Mutational analysis of a nanobody against a Macrococcus helix-turn-helix protein

The target was a helix-turn-helix domain-containing protein from Macrococcus.

Target sequence: MVDVEELKRVMVNKGVTNERLSEELNIDPSTLYRRLKNKGSKFNIEEAQKIKEVLNLSDRAAIKIFFKK

Starting nanobody, numbered sequentially along the chain: QVQLQESGGGLVMTGGSLRLSCAVSGRTSSSWSMAWFRQAPGKEREFVSGMILSDGYTYSADSVKDRFTISRDKTKNTVYLQMNSLKPEDTAVYYCAASKSLFALRGLGGDSYAYWGQGTQVTVSS

All structures and binding effects were computed rather than measured, and they may be mistaken.

The S31H/F103Y/R106A design was predicted to be a far worse binder than the starting nanobody, which served as the first reference. In that reference, binder Ser31 hydrogen-bonded to target Asp59, and binder Phe103 lay against target Ile45, Ala48, Gln49, Lys52, Phe66 and Phe67. Binder Arg106 hydrogen-bonded to the backbone of target Phe43 and Phe66 and leaned on Phe67. The variant could not be placed reliably on the target, and the loss could not be traced to any one mutation.

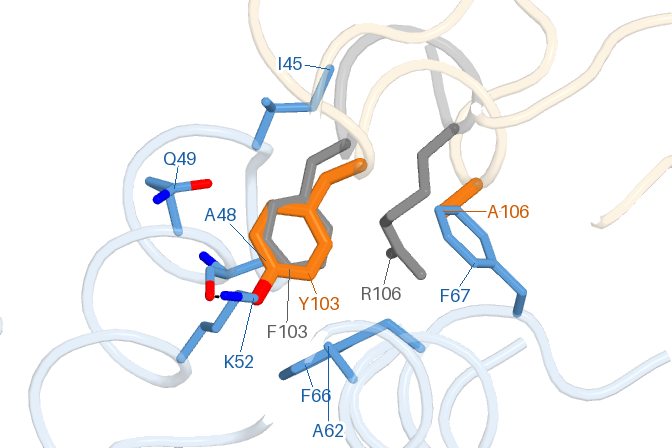
F103Y and R106A near target Ile45, Gln49, Phe66 and Phe67, with old side chains in gray, new ones in orange and target residues in blue. In every panel, a dashed line is a polar contact in that particular model; some don't hold up in repeat predictions, and the text doesn't count them.

Modelled binding after S112T moved neither up nor down appreciably, and the reference was retained. Binder Ser112, in CDR3, only grazed target Ile45, whereas threonine, with its extra methyl group, packed against it. Binder Tyr57 also gained contact with target Ile63, but these additions brought no evident benefit.

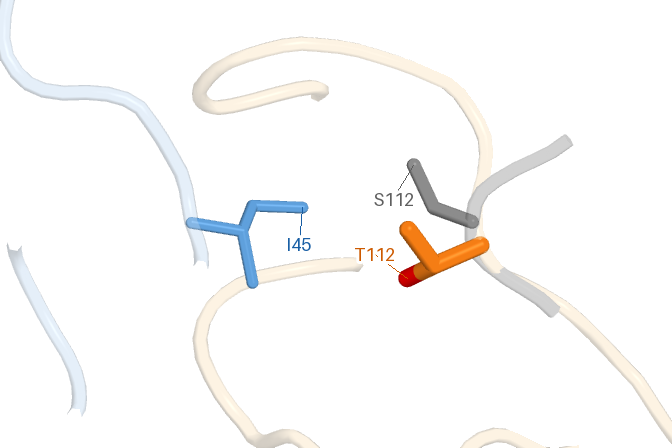
S112T beside target Ile45.

In CDR2, D55N/Y57I greatly hindered predicted binding and was discarded. Binder Asp55 had rested on target Ile63, and binder Tyr57 on target Phe67. The mutations removed a negative charge and an aromatic ring together, and no dependable complex emerged to show which mattered more.

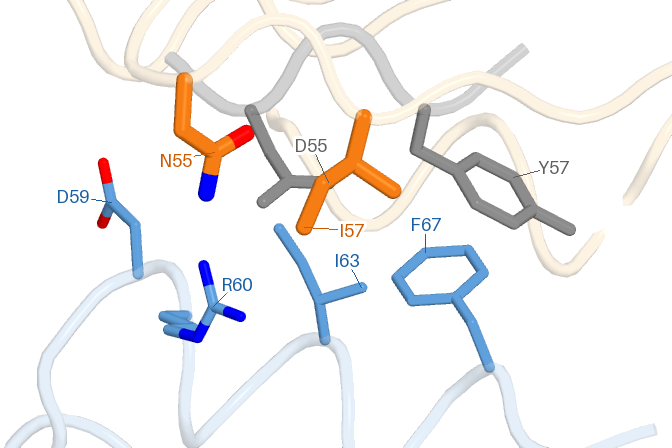
D55N and Y57I with target Asp59, Arg60, Ile63 and Phe67.

The L105Y/S112G design looked like a much worse binder than the reference in the prediction and was not kept. Binder Leu105 had packed against target Phe67, while binder Ser112 lay at the fringe of target Ile45. The variant's binding geometry was uncertain. Tyrosine may have crowded the leucine site, or glycine may have loosened CDR3.

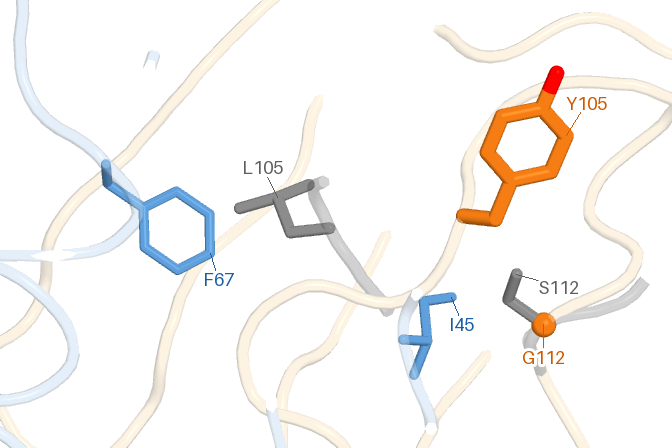
L105Y and S112G laid onto the reference pose, with target Ile45 and Phe67.

Per the model, binding after D55E moved upward, and this design became the reference. Binder Asp55 had contacted only target Ile63. Glutamate, longer by one methylene, kept that contact, extended to target Asp59 and Arg60, and formed a salt bridge with Arg60. Binder Tyr57 also reached target Ile63, but the same contact had appeared with S112T without benefit. The likelier explanation was therefore that the longer side chain carried its negative charge within reach of the arginine.

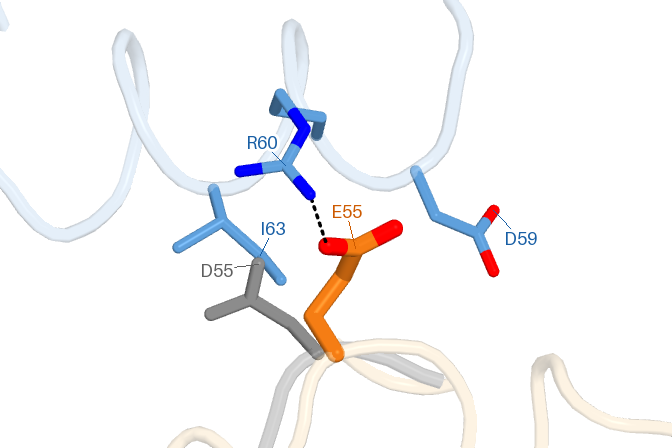
D55E with target Asp59, Arg60 and Ile63.

For this binder, R106M/S112N helped predicted binding, and both mutations joined D55E in the reference. Binder Arg106 had hydrogen-bonded to the backbone of target Phe66 and lain against Phe67. Methionine gave up the hydrogen bond but packed against target Ile45, Ala48 and Phe67. Binder Asn112 made firmer contact with target Ile45 than serine had, while binder Leu102 lost contact with target Phe67. A flexible, uncharged side chain plausibly suited this nonpolar patch better than arginine, although neither mutation was tested alone.

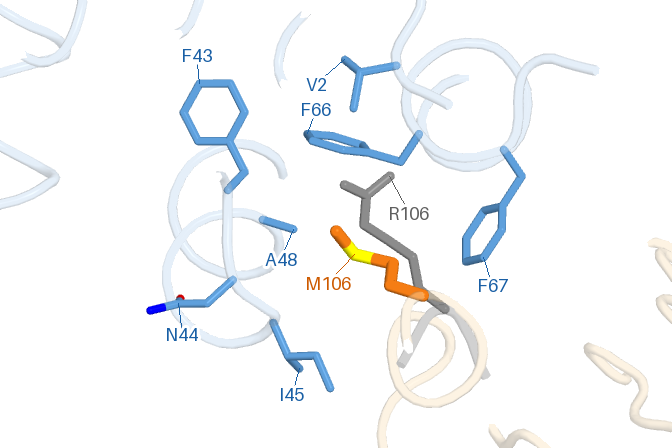
R106M among target Phe43, Ile45, Ala48, Phe66 and Phe67.

The F103L/N112L design was computed to be a far worse binder than the reference and was dropped. Binder Phe103 had nestled among target Ile45, Ala48, Gln49, Lys52, Ala62, Phe66 and Phe67, and the smaller leucine no longer reached Ile45, Lys52 or Ala62. Binder Leu112 preserved the contact with target Ile45. This suggested that leucine underfilled the site at position 103 despite being hydrophobic, though a cost from N112L could not be excluded.

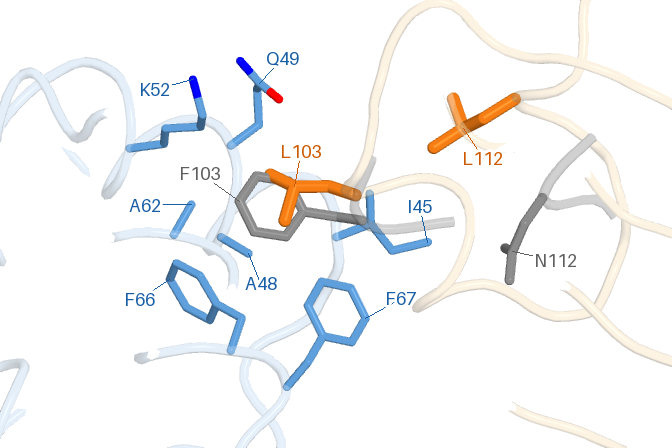
F103L and N112L with target Ile45, Ala48, Gln49, Lys52, Ala62, Phe66 and Phe67.

Predicted binding after S54G/Y57L/F103Y fell sharply, leaving the reference in place. Glycine removed the hydroxyl of binder Ser54, a hydrogen-bond partner of target Asp59, and leucine replaced the binder Tyr57 ring that had covered target Ile63 and Phe67. Tyrosine at binder position 103 added a hydroxyl to a largely nonpolar site, where burial without a partner would be costly. As with the earlier design containing F103Y, no reliable pose was found, but other mutations were present both times.

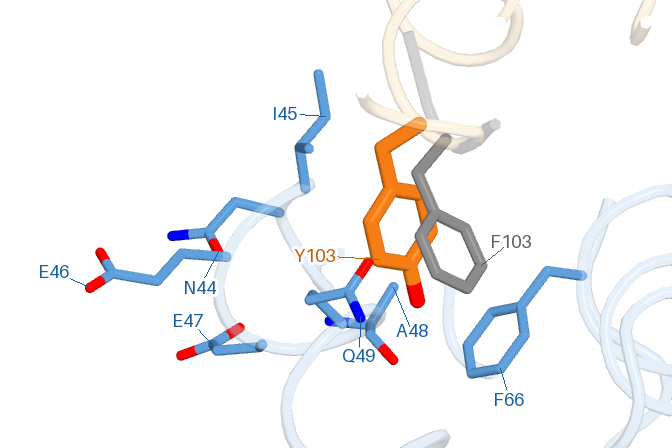
F103Y laid onto the reference pose, near target Ile45, Ala48, Gln49 and Phe66.

In CDR3, G107Y/L108P/G110A helped modelled binding, and all three mutations were carried forward. None of the original residues had touched the target consistently. Binder Tyr107 now hydrogen-bonded to the backbone of target Phe43 and lay against Asn44 and Ile45, while binder Pro108 and Ala110 made no lasting contact. Elsewhere, binder Ser101 gained a hydrogen bond to target Gln49, binder Leu102 regained target Phe67, and binder Met106 reached target Phe66. The tyrosine offered the most direct explanation, but proline and alanine restrict the backbone and may have helped to shape the loop.

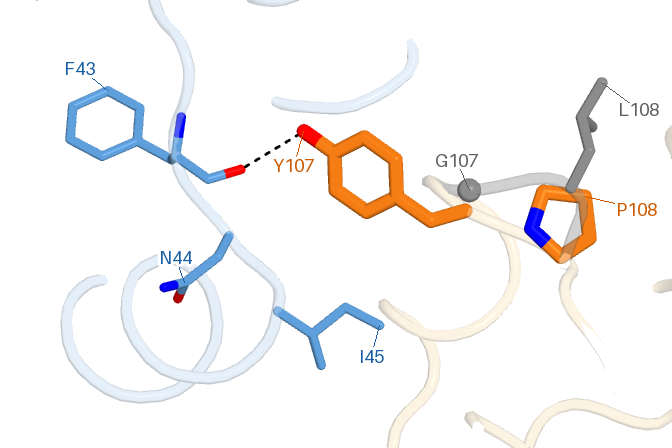
G107Y and L108P with target Phe43, Asn44 and Ile45.

The S30Q design looked like neither a better nor a worse binder than the reference in the model, and it was not adopted. Serine and glutamine at this CDR1 position both merely brushed target Asp59, consistent with a peripheral site where added length gained nothing.

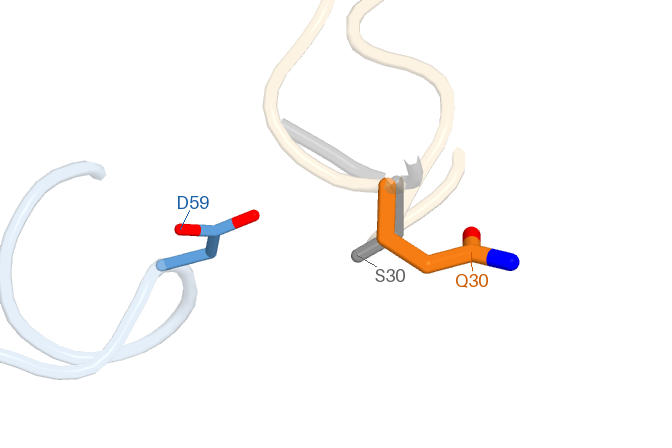
S30Q near target Asp59.

Computed binding after F103N dropped far below that of the reference, which was retained. The ring of binder Phe103 had contacted target Ile45, Ala48, Gln49, Lys52, Ala62 and Phe66, and with the small, polar asparagine the nanobody had no well-defined placement. This single mutation isolated the importance of position 103 and supported the inference that the site favored a large nonpolar ring.

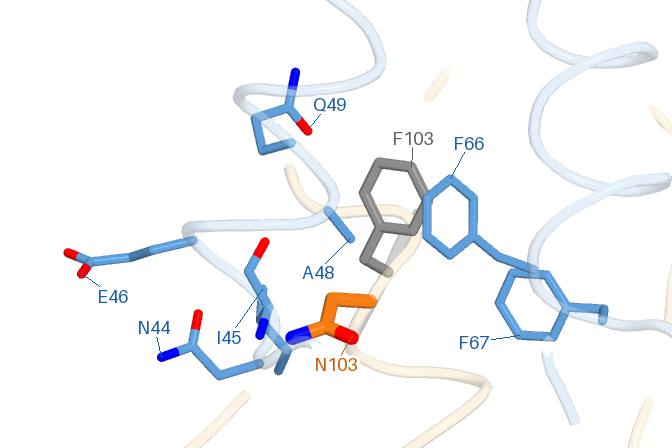
F103N laid onto the reference pose, with target Ile45, Ala48, Gln49, Phe66 and Phe67.

Y113F was predicted to be essentially binding-neutral and was not carried forward. Neither tyrosine nor phenylalanine at this CDR3 position engaged the target steadily, so the hydroxyl appeared to be dispensable.

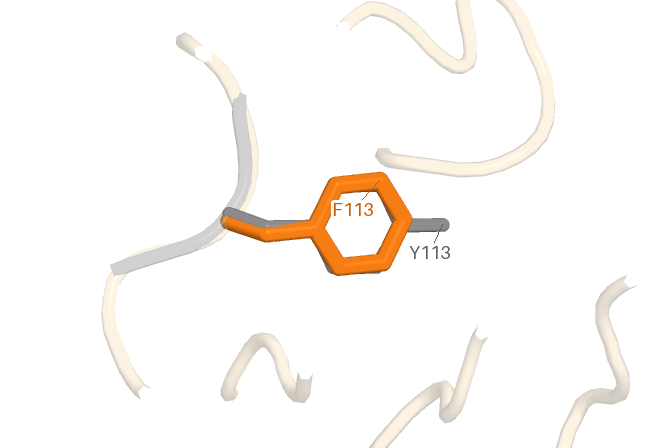
Y113F, with no target residue close enough to be drawn.

The L105I/N112R design was expected to be a much worse binder than the reference and was set aside. Binder Ile105 still met target Phe67, and binder Arg112 still met target Ile45. Nearby, binder Phe103 lost target Ala62 and gained Phe67, and binder Leu102 gained target Lys52. These modest shifts did not readily explain so large a loss. Branching close to the backbone at position 105 may have altered how CDR3 sat, or a bulky cation may have been unfavorable beside target Ile45.

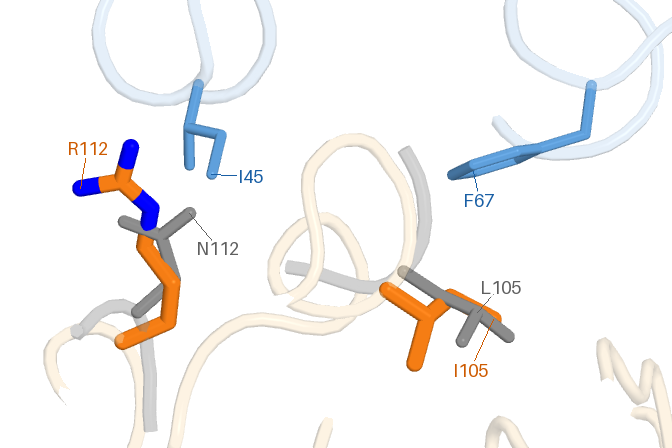
L105I and N112R with target Ile45 and Phe67.

Per the model, binding after S54N/Y57L moved downward, and the reference stood. Binder Ser54 had packed against and hydrogen-bonded to target Asp59, which asparagine scarcely contacted. Binder Leu57 kept the tyrosine's contact with target Phe67 but not that with Ile63. A new hydrogen bond from binder Ser30 to target Asp59 apparently did not make up for these losses in CDR2.

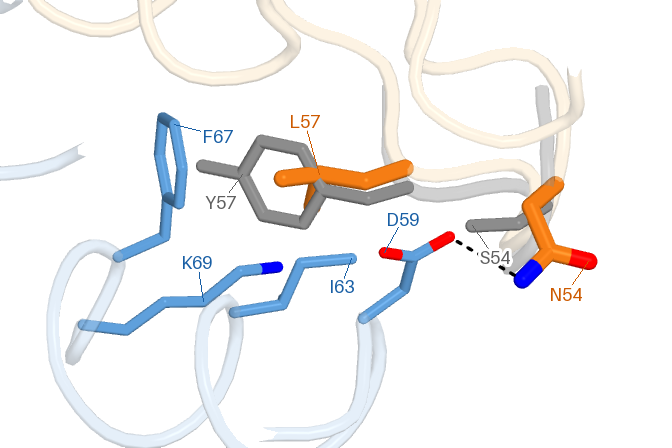
S54N and Y57L with target Asp59, Ile63, Phe67 and Lys69.

For this binder, I52M/S101E strongly hindered predicted binding and was rejected. Binder Ile52, in CDR2, had rested on target Ile63 and Phe67, and binder Ser101, in CDR3, had hydrogen-bonded to target Gln49. Both replacements were longer and might have fitted poorly, but without a trustworthy pose the cause remained unresolved.

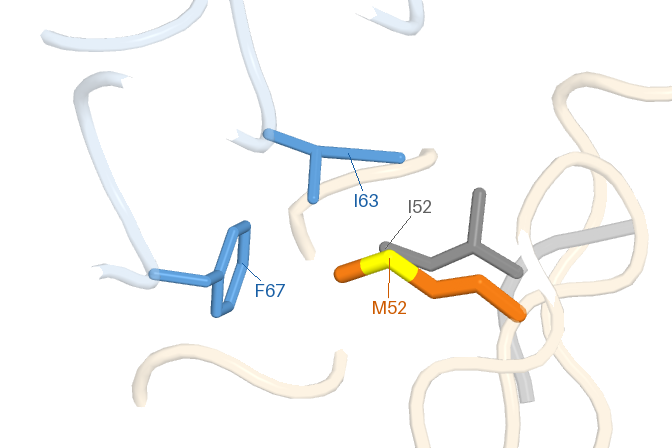
I52M beside target Ile63 and Phe67.

The I52L/Y57F design looked like a far worse binder than the reference in the prediction and was not kept. Binder Leu52 retained the contacts with target Ile63 and Phe67, but binder Phe57 kept only Phe67, and binder Ser54 lost its hydrogen bond to target Asp59. Although both mutations were conservative, the altered branching or the missing hydroxyl may have shifted CDR2 enough to disturb its fit.

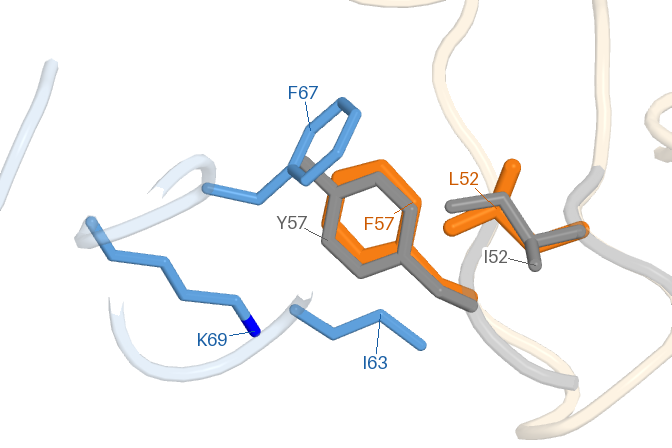
I52L and Y57F with target Ile63, Phe67 and Lys69.

The best design overall carried D55E/R106M/G107Y/L108P/G110A/S112N. It was predicted to bind far better than the starting nanobody, and its interface was modelled with moderate confidence.

Final sequence: QVQLQESGGGLVMTGGSLRLSCAVSGRTSSSWSMAWFRQAPGKEREFVSGMILSEGYTYSADSVKDRFTISRDKTKNTVYLQMNSLKPEDTAVYYCAASKSLFALMYPGADNYAYWGQGTQVTVSS

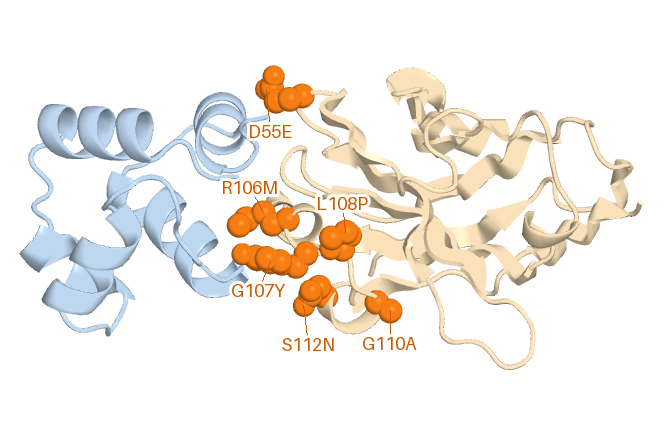
The final complex, with the target in pale blue, the binder in pale orange and side chains that differ from the start as orange spheres.

Taken together, the predictions favored a binder that covered the nonpolar surface formed by target Ile45, Ala48, Ala62, Ile63, Phe66 and Phe67. Phenylalanine at binder position 103 was the best-supported anchor, flanked by the aliphatic Leu102, Leu105 and Met106, while binder Ile52 and Tyr57 covered target Ile63 and Phe67 from CDR2. Binder Tyr107, introduced together with Pro108 and Ala110, added packing at target Asn44 and Ile45 and a hydrogen bond to the Phe43 backbone. The favored polar contacts came from binder Glu55, an acid long enough to pair with target Arg60, and from small hydrogen-bonding residues: binder Ser31 and Ser54 for target Asp59, and binder Ser101 for target Gln49. Binder position 112 accommodated serine, threonine or asparagine beside target Ile45, and the mutations tried at positions 30 and 113 made little difference.

The predictions most clearly disfavored replacing binder Phe103 with a small polar residue. They also went against every design with leucine or tyrosine at that position, a replacement for Ile52, Ser54, Tyr57 or Leu105, or glycine, leucine or arginine at position 112. Those mutations were tested only in combination, so their individual costs remained uncertain, but even conservative exchanges over this surface could accompany a large predicted loss.